# A nanobody against an Aggregatibacter molecular chaperone

The starting design is a 118-residue nanobody set against a molecular chaperone from Aggregatibacter, possibly a single domain of it. All structures and effects on binding described here are computed, not measured.

Target: MQRICKTLFFMTALLPFGVMAKVSVTNPTIIATQQAGEPSAIFMELHNSDNQAVNLAMVQSSQPANLVLHGTQNGKMITTTGIEIPAKGNVQLKPGGLHIMVFDSAKVLRAGERFPLTLMFDNGEKVAVDAAIVGH

Starting design: QVQLVESGGGLVQAGGSLRLSCAASGSVSSIALAGWYRQAPGKQRDFLAVIISDGDARYADSVKGRFTISRDNAKNTAYLQMNSLKVEDTAVYYCAAIPDVDDLKLYWGQGTQVTVSS

The predicted pose of the binder on its target:
Amino acid sequence: MQRICKTLFFMTALLPFGVMAKVSVTNPTIIATQQAGEPSAIFMELHNSDNQAVNLAMVQSSQPANLVLHGTQNGKMITTTGIEIPAKGNVQLKPGGLHIMVFDSAKVLRAGERFPLTLMFDNGEKVAVDAAIVGH
Amino acid sequence: QVQLVESGGGLVQAGGSLRLSCAASGSVSSIALAGWYRQAPGKQRDFLAVIISDGDARYADSVKGRFTISRDNAKNTAYLQMNSLKVEDTAVYYCAAIPDVDDLKLYWGQGTQVTVSS
């Protein structure tokens, strides 16, 4: 009767290093709509814990829509190519200021549901966000 | 309050053109966004085109290359130039606008009928 005794030495239980996101998001919201394709807007506060400024360059969603970075200049809505968050600073996306515009949403945005999005920064960081769909 | 009034609808043969207008009046500071939608009988209201204050415009795939949205800020008016019209473009056409960037509230017009005959 043959017994094979294999001593398996596991030496590779390294604790993973925690990687803290440099940009965090608070109170992400998106305005409810009544019609598919109706324009909407996403608001949030962005917090940069890094000692270097970062630029929000793109926003995407797994829910089909066109997401576009917008600002406001002299009471006019404008398209912007990025939103800079200063080193150790904060930026608020709000009506009358910087915001993410939502065009051509395939679905009606219903209050009480969530809207998934990914923020993509020029430092290569991606931040997943679930925005609350709220009434106007 | 803001009122939007569409005009320029009517009957046109397939392959023809129409230009729709949407005039905004009332408590309008600056039109931040204007758009066009349509609703055929028994269907949901469909997005067609949108234009913002800086002139950036976006279109539904179904109308790209045929429809052009534009605006005249001095007149608080948006336009939809519709070319190469097809029978399936028959619908009530609605204007929508955000007349105040600080509020982002969307207003709707009453609609104008477009009928494309074969």

Numbering runs sequentially along each chain, not by an antibody scheme. The binder's CDR2 lies along the target strand from Lys76 to Thr79. Binder Leu33 and Val50 meet target Phe103, CDR3 reaches target Phe43 and Gly96, and framework Tyr37 hydrogen-bonds to the backbone of target Gly37.

## R58N + L104F

Binder Arg58 rests against target Val68 and Phe103, while Leu104 touches only target Phe43. The mutations are predicted to tighten the binder's hold, and both enter the working design.

Phe104 contacts target Ile31, Ala41, Phe43, Met77, Pro95, His99 and Met101, and its backbone bonds to His136. Asn58 hydrogen-bonds to target Asn66. The ring plausibly fills a largely hydrophobic pocket, though either mutation may contribute.

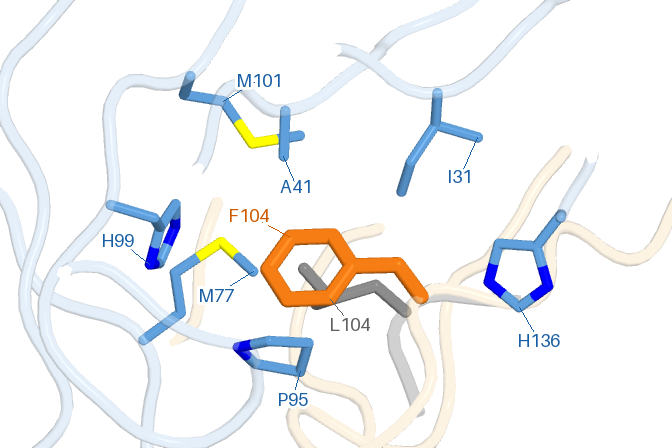
L104F is shown (old side chain gray, new orange) with target Ile31, Ala41, Met77, His99 and Met101 in blue. Only one of the repeated predictions is pictured each time, with dashes for its possible hydrogen bonds; the text counts only contacts that most of the models share.

## V50Q + S53G

Binder Val50 touches target Phe103; Ser53 lies against target Lys76 and Met77, bonding to the latter's backbone. Predicted affinity decreases sharply.

Gln50 still reaches Phe103, but Gly53 keeps only a main-chain bond. A polar amide beside the ring and a more flexible loop could both be costly.

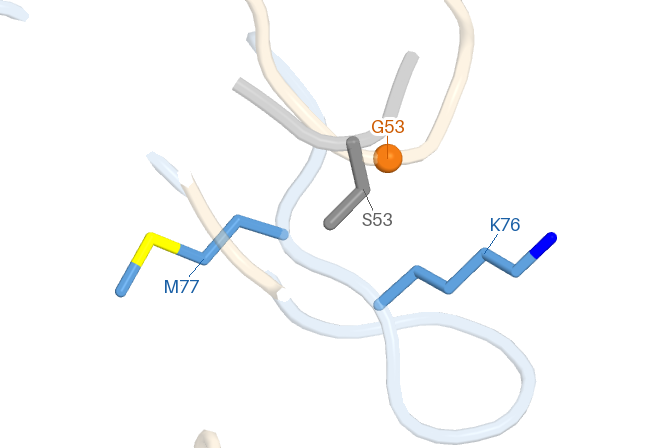
S53G is shown with target Lys76 and Met77.

## D54Y + F104M

Binder Asp54 bonds to the backbone of target Met77 and Thr79, and Phe104 occupies the pocket. The variant shows a predicted affinity loss.

Tyr54 leans on the strand without those bonds, and Met104 misses target Ile31, Ala41 and Met101. Poorer strand pairing and an underfilled pocket are both likely causes.

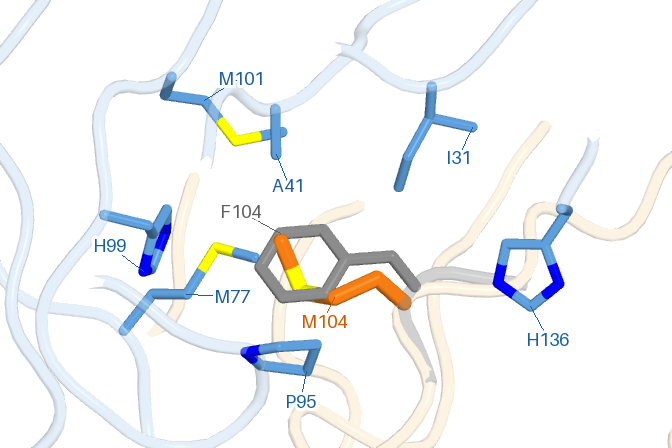
F104M is shown with target Ile31, Ala41, Met77 and Met101.

## S30D + I98D

Binder Ser30 grazes target Gly75, and Ile98 brushes target Pro39 and Met101. The pair yields a much looser binder in the model.

Asp30 forms a salt bridge with target Lys76, but Asp98 finds no lasting partner and Phe104 loses target Phe43. A charge near nonpolar surface may unsettle CDR3 by more than the bridge repays.

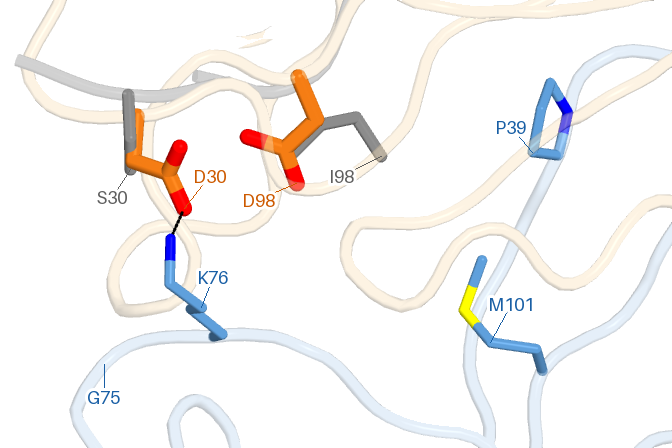
S30D and I98D are shown with target Pro39, Gly75, Lys76 and Met101.

## S53D + D54E

Binder Ser53 and Asp54 both hydrogen-bond to the backbone of target Met77. On this prediction, replacing them would make binding weaker.

Asp53 touches target Lys76 and Glu54 bonds to target Thr79, but neither holds Met77. Backbone pairing seems to matter more here than added negative charge near a lysine.

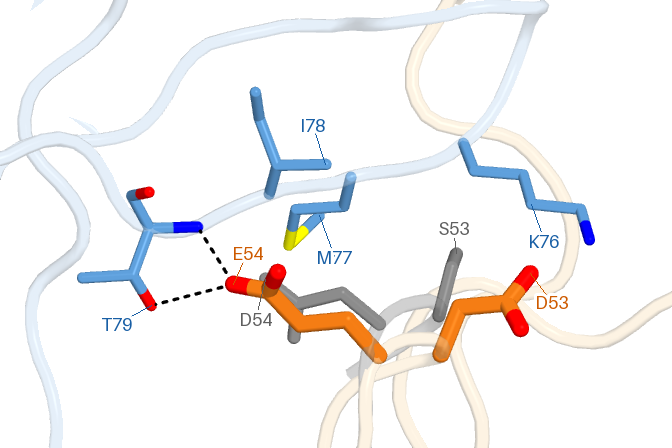
S53D and D54E are shown with target Lys76 through Thr79.

## D56S

Binder Asp56 hydrogen-bonds to target Thr79. Once serine is introduced, the modelled interaction strengthens, and the mutation is kept.

Ser56 preserves that bond, while Asn58 loses its bond to target Asn66. The contacts do not explain the gain; a neutral hydroxyl may simply shed water more cheaply than a carboxylate.

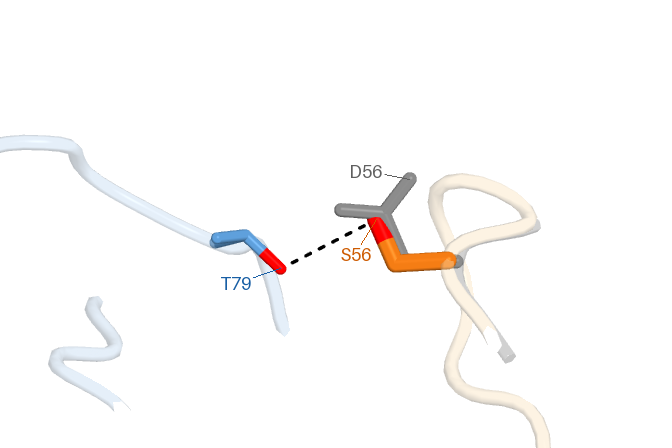
D56S is shown with target Thr79.

## I52A + S53N

Binder Ile52 nestles against target His70 and Met77 through Thr79, with Ser53 on the same strand. The predicted hold becomes far looser.

The variant cannot be placed reliably, so its contacts are unknown. Alanine probably removes nonpolar bulk that seats CDR2, though it is not tested alone.

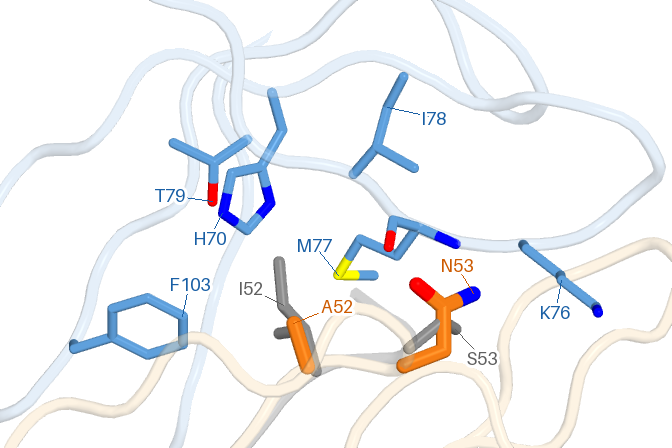
I52A and S53N are laid onto the earlier pose beside target His70 and Lys76 through Thr79.

## V101T + F104I

Binder Val101 touches target Gly75, Met77 and Gly96, and Phe104 fills the pocket. These mutations greatly decrease computed affinity.

No dependable pose emerges. Threonine brings a hydroxyl to a nonpolar contact and isoleucine lacks the ring's reach, so either could dislodge CDR3.

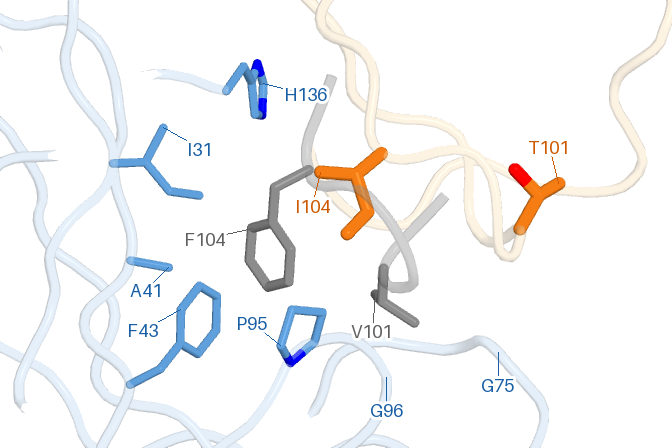
V101T and F104I are laid onto the earlier pose beside target Ile31, Phe43, Gly75 and Gly96.

## N58S + Y59L

Binder Asn58 now only skims target Val68 and Phe103, and Tyr59 makes no persistent contact. The result is a large predicted loss.

Ser58 bonds to target Asn66, Leu59 stays off the target, and Ser53 loses its main-chain bond to target Met77. These shifts hardly account for the drop; Tyr59 may support the binder's own fold.

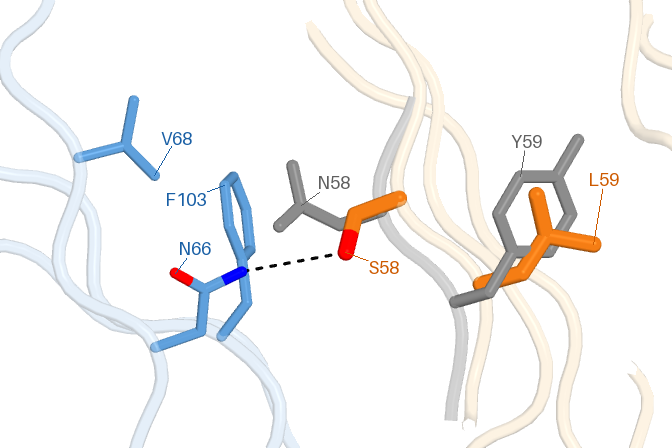
N58S and Y59L are shown with target Asn66, Val68 and Phe103.

## I52Q + S53D

Binder Ile52 sits against target His70 and the Met77 strand, which Ser53 also grips. Mutating both is expected to yield a far looser binder.

Its placement is uncertain. Glutamine may be too polar to replace isoleucine, and Asp53 may disturb the strand pairing.

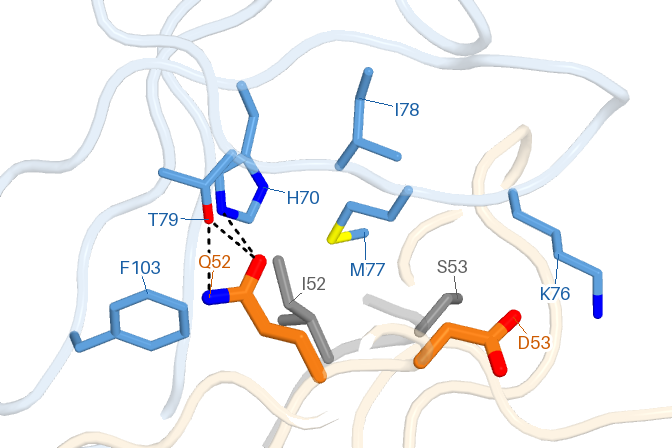
I52Q and S53D are shown with target His70 and Lys76 through Thr79.

## P99F + D102V

In CDR3, binder Pro99 has no stable target contact, and Asp102 lightly touches target Pro95 and Gly96. Binding is predicted to be stronger, and both mutations are carried forward.

Neither new residue gains contacts, and a few are lost elsewhere, leaving the improvement unexplained. A change in loop shape or the removal of a charge may help.

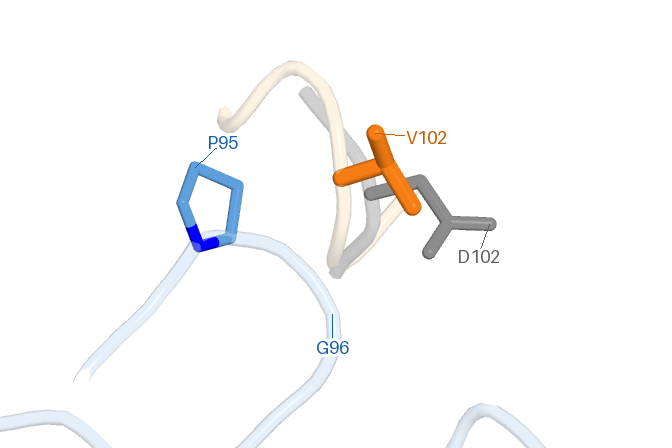
D102V is shown with target Pro95 and Gly96.

## L106V

Binder Leu106 lies on target loop residues Glu38 and Pro39. With valine, the computed interaction persists essentially unaltered, and the working design keeps leucine.

Val106 touches the same residues, suggesting that a smaller aliphatic group suffices.

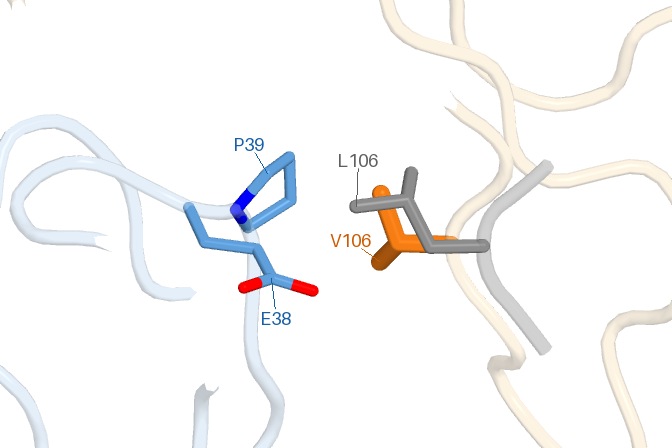
L106V is shown with target Glu38 and Pro39.

## S53N + N58Y

Binder Ser53 contacts target Lys76 and Met77; Asn58 again bonds to target Asn66 and touches Phe103. The predicted hold is about the same, and neither mutation is kept.

Asn53 reproduces serine's contacts. Tyr58 gives up Asn66 but reaches target Val68 and bonds to Thr79, so gains and losses may cancel.

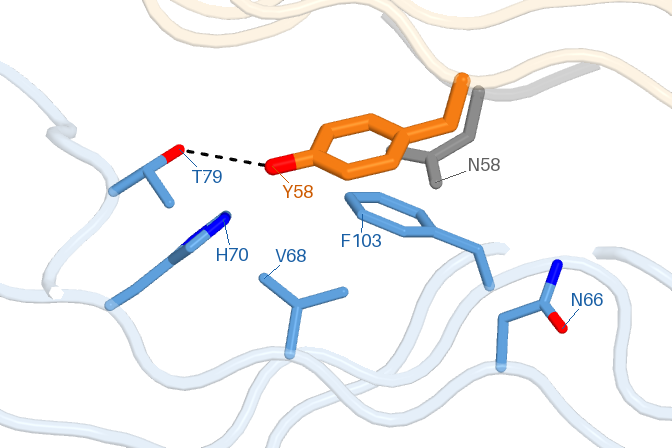
N58Y is shown with target Asn66, Val68, Thr79 and Phe103.

## L33A + S53N

Binder Leu33 spans target Pro39, Met77 and Phe103, while Ser53 holds the strand. Modelled affinity falls steeply.

Ala33 reaches only Met77, and Asn53 keeps its bond to that residue's backbone. Since Asn53 is tolerated alongside Tyr58, lost leucine packing is the likelier cause.

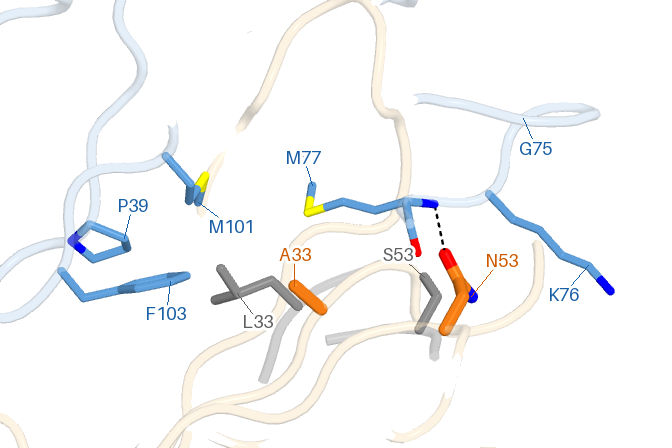
L33A and S53N are shown with target Pro39, Lys76, Met77 and Phe103.

## S53W + L106D

Binder Ser53 adjoins target Lys76 and Met77, and Leu106 covers target Glu38 and Pro39. The variant suffers a large loss of predicted affinity.

It has no trustworthy pose. Tryptophan may crowd the strand, and aspartate may repel Glu38.

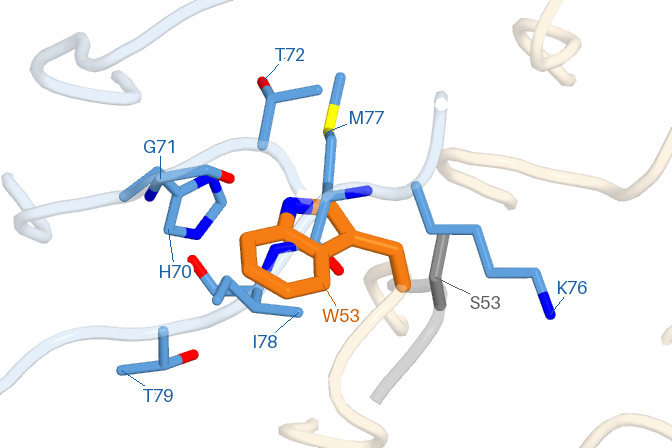
S53W is laid onto the earlier pose beside target His70, Thr72, Lys76 and Met77.

## L33Y + F104G

Binder Leu33 meets target Pro39, Met77 and Phe103, and Phe104 sits in the pocket. Together, the mutations yield a far weaker predicted binder.

Again no clear pose results. Glycine would leave the pocket empty, and tyrosine may be too bulky for leucine's place.

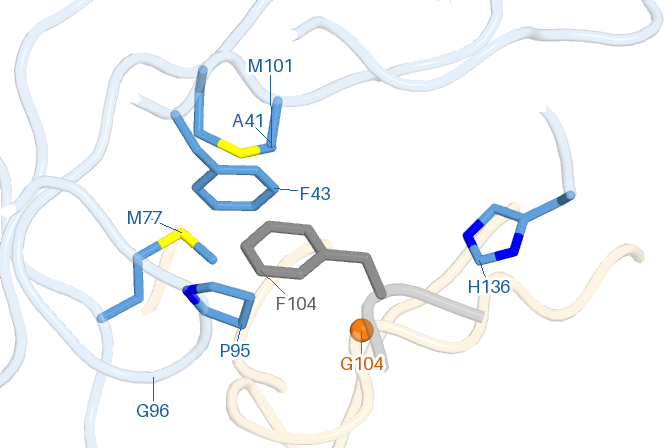
F104G is shown with target Ala41, Phe43, Met77 and Met101.

## The final design and what the target favors

The best design carries D56S + R58N + P99F + D102V + L104F. It has a confidently modelled interface and is predicted to bind far better than the start.

Final design: QVQLVESGGGLVQAGGSLRLSCAASGSVSSIALAGWYRQAPGKQRDFLAVIISDGSANYADSVKGRFTISRDNAKNTAYLQMNSLKVEDTAVYYCAAIFDVVDFKLYWGQGTQVTVSS

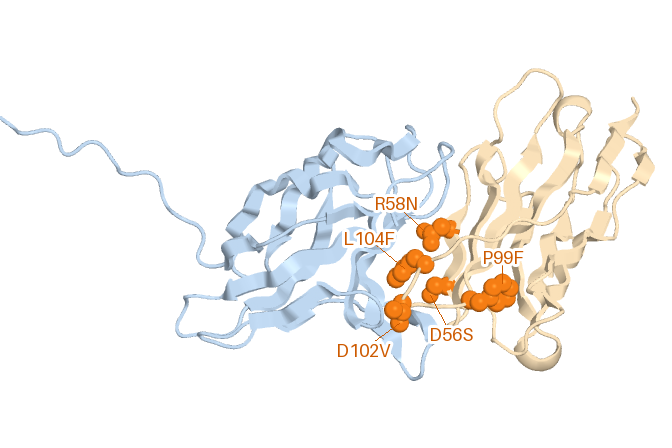
The final complex shows the target in pale blue, the binder in pale orange and the changed side chains as orange spheres.

The predictions favor a nonpolar core on the binder: phenylalanine at 104 for the pocket around target Phe43 and Met101, with Leu33, Ile52 and Val101 gathered around target Met77. Beside it, they favor compact polar residues at binder positions 53, 54 and 56 that hydrogen-bond to the target's Lys76 to Thr79 strand, with serine preferred over aspartate at 56. Binder position 106 accepts leucine or valine.

They disfavor shrinking the core side chains or making them polar, disrupting the bonds to the Met77 backbone, and placing aspartate at binder position 98 or 106. Most mutations come in pairs, so only the preferences at 56 and 106 rest on isolated changes.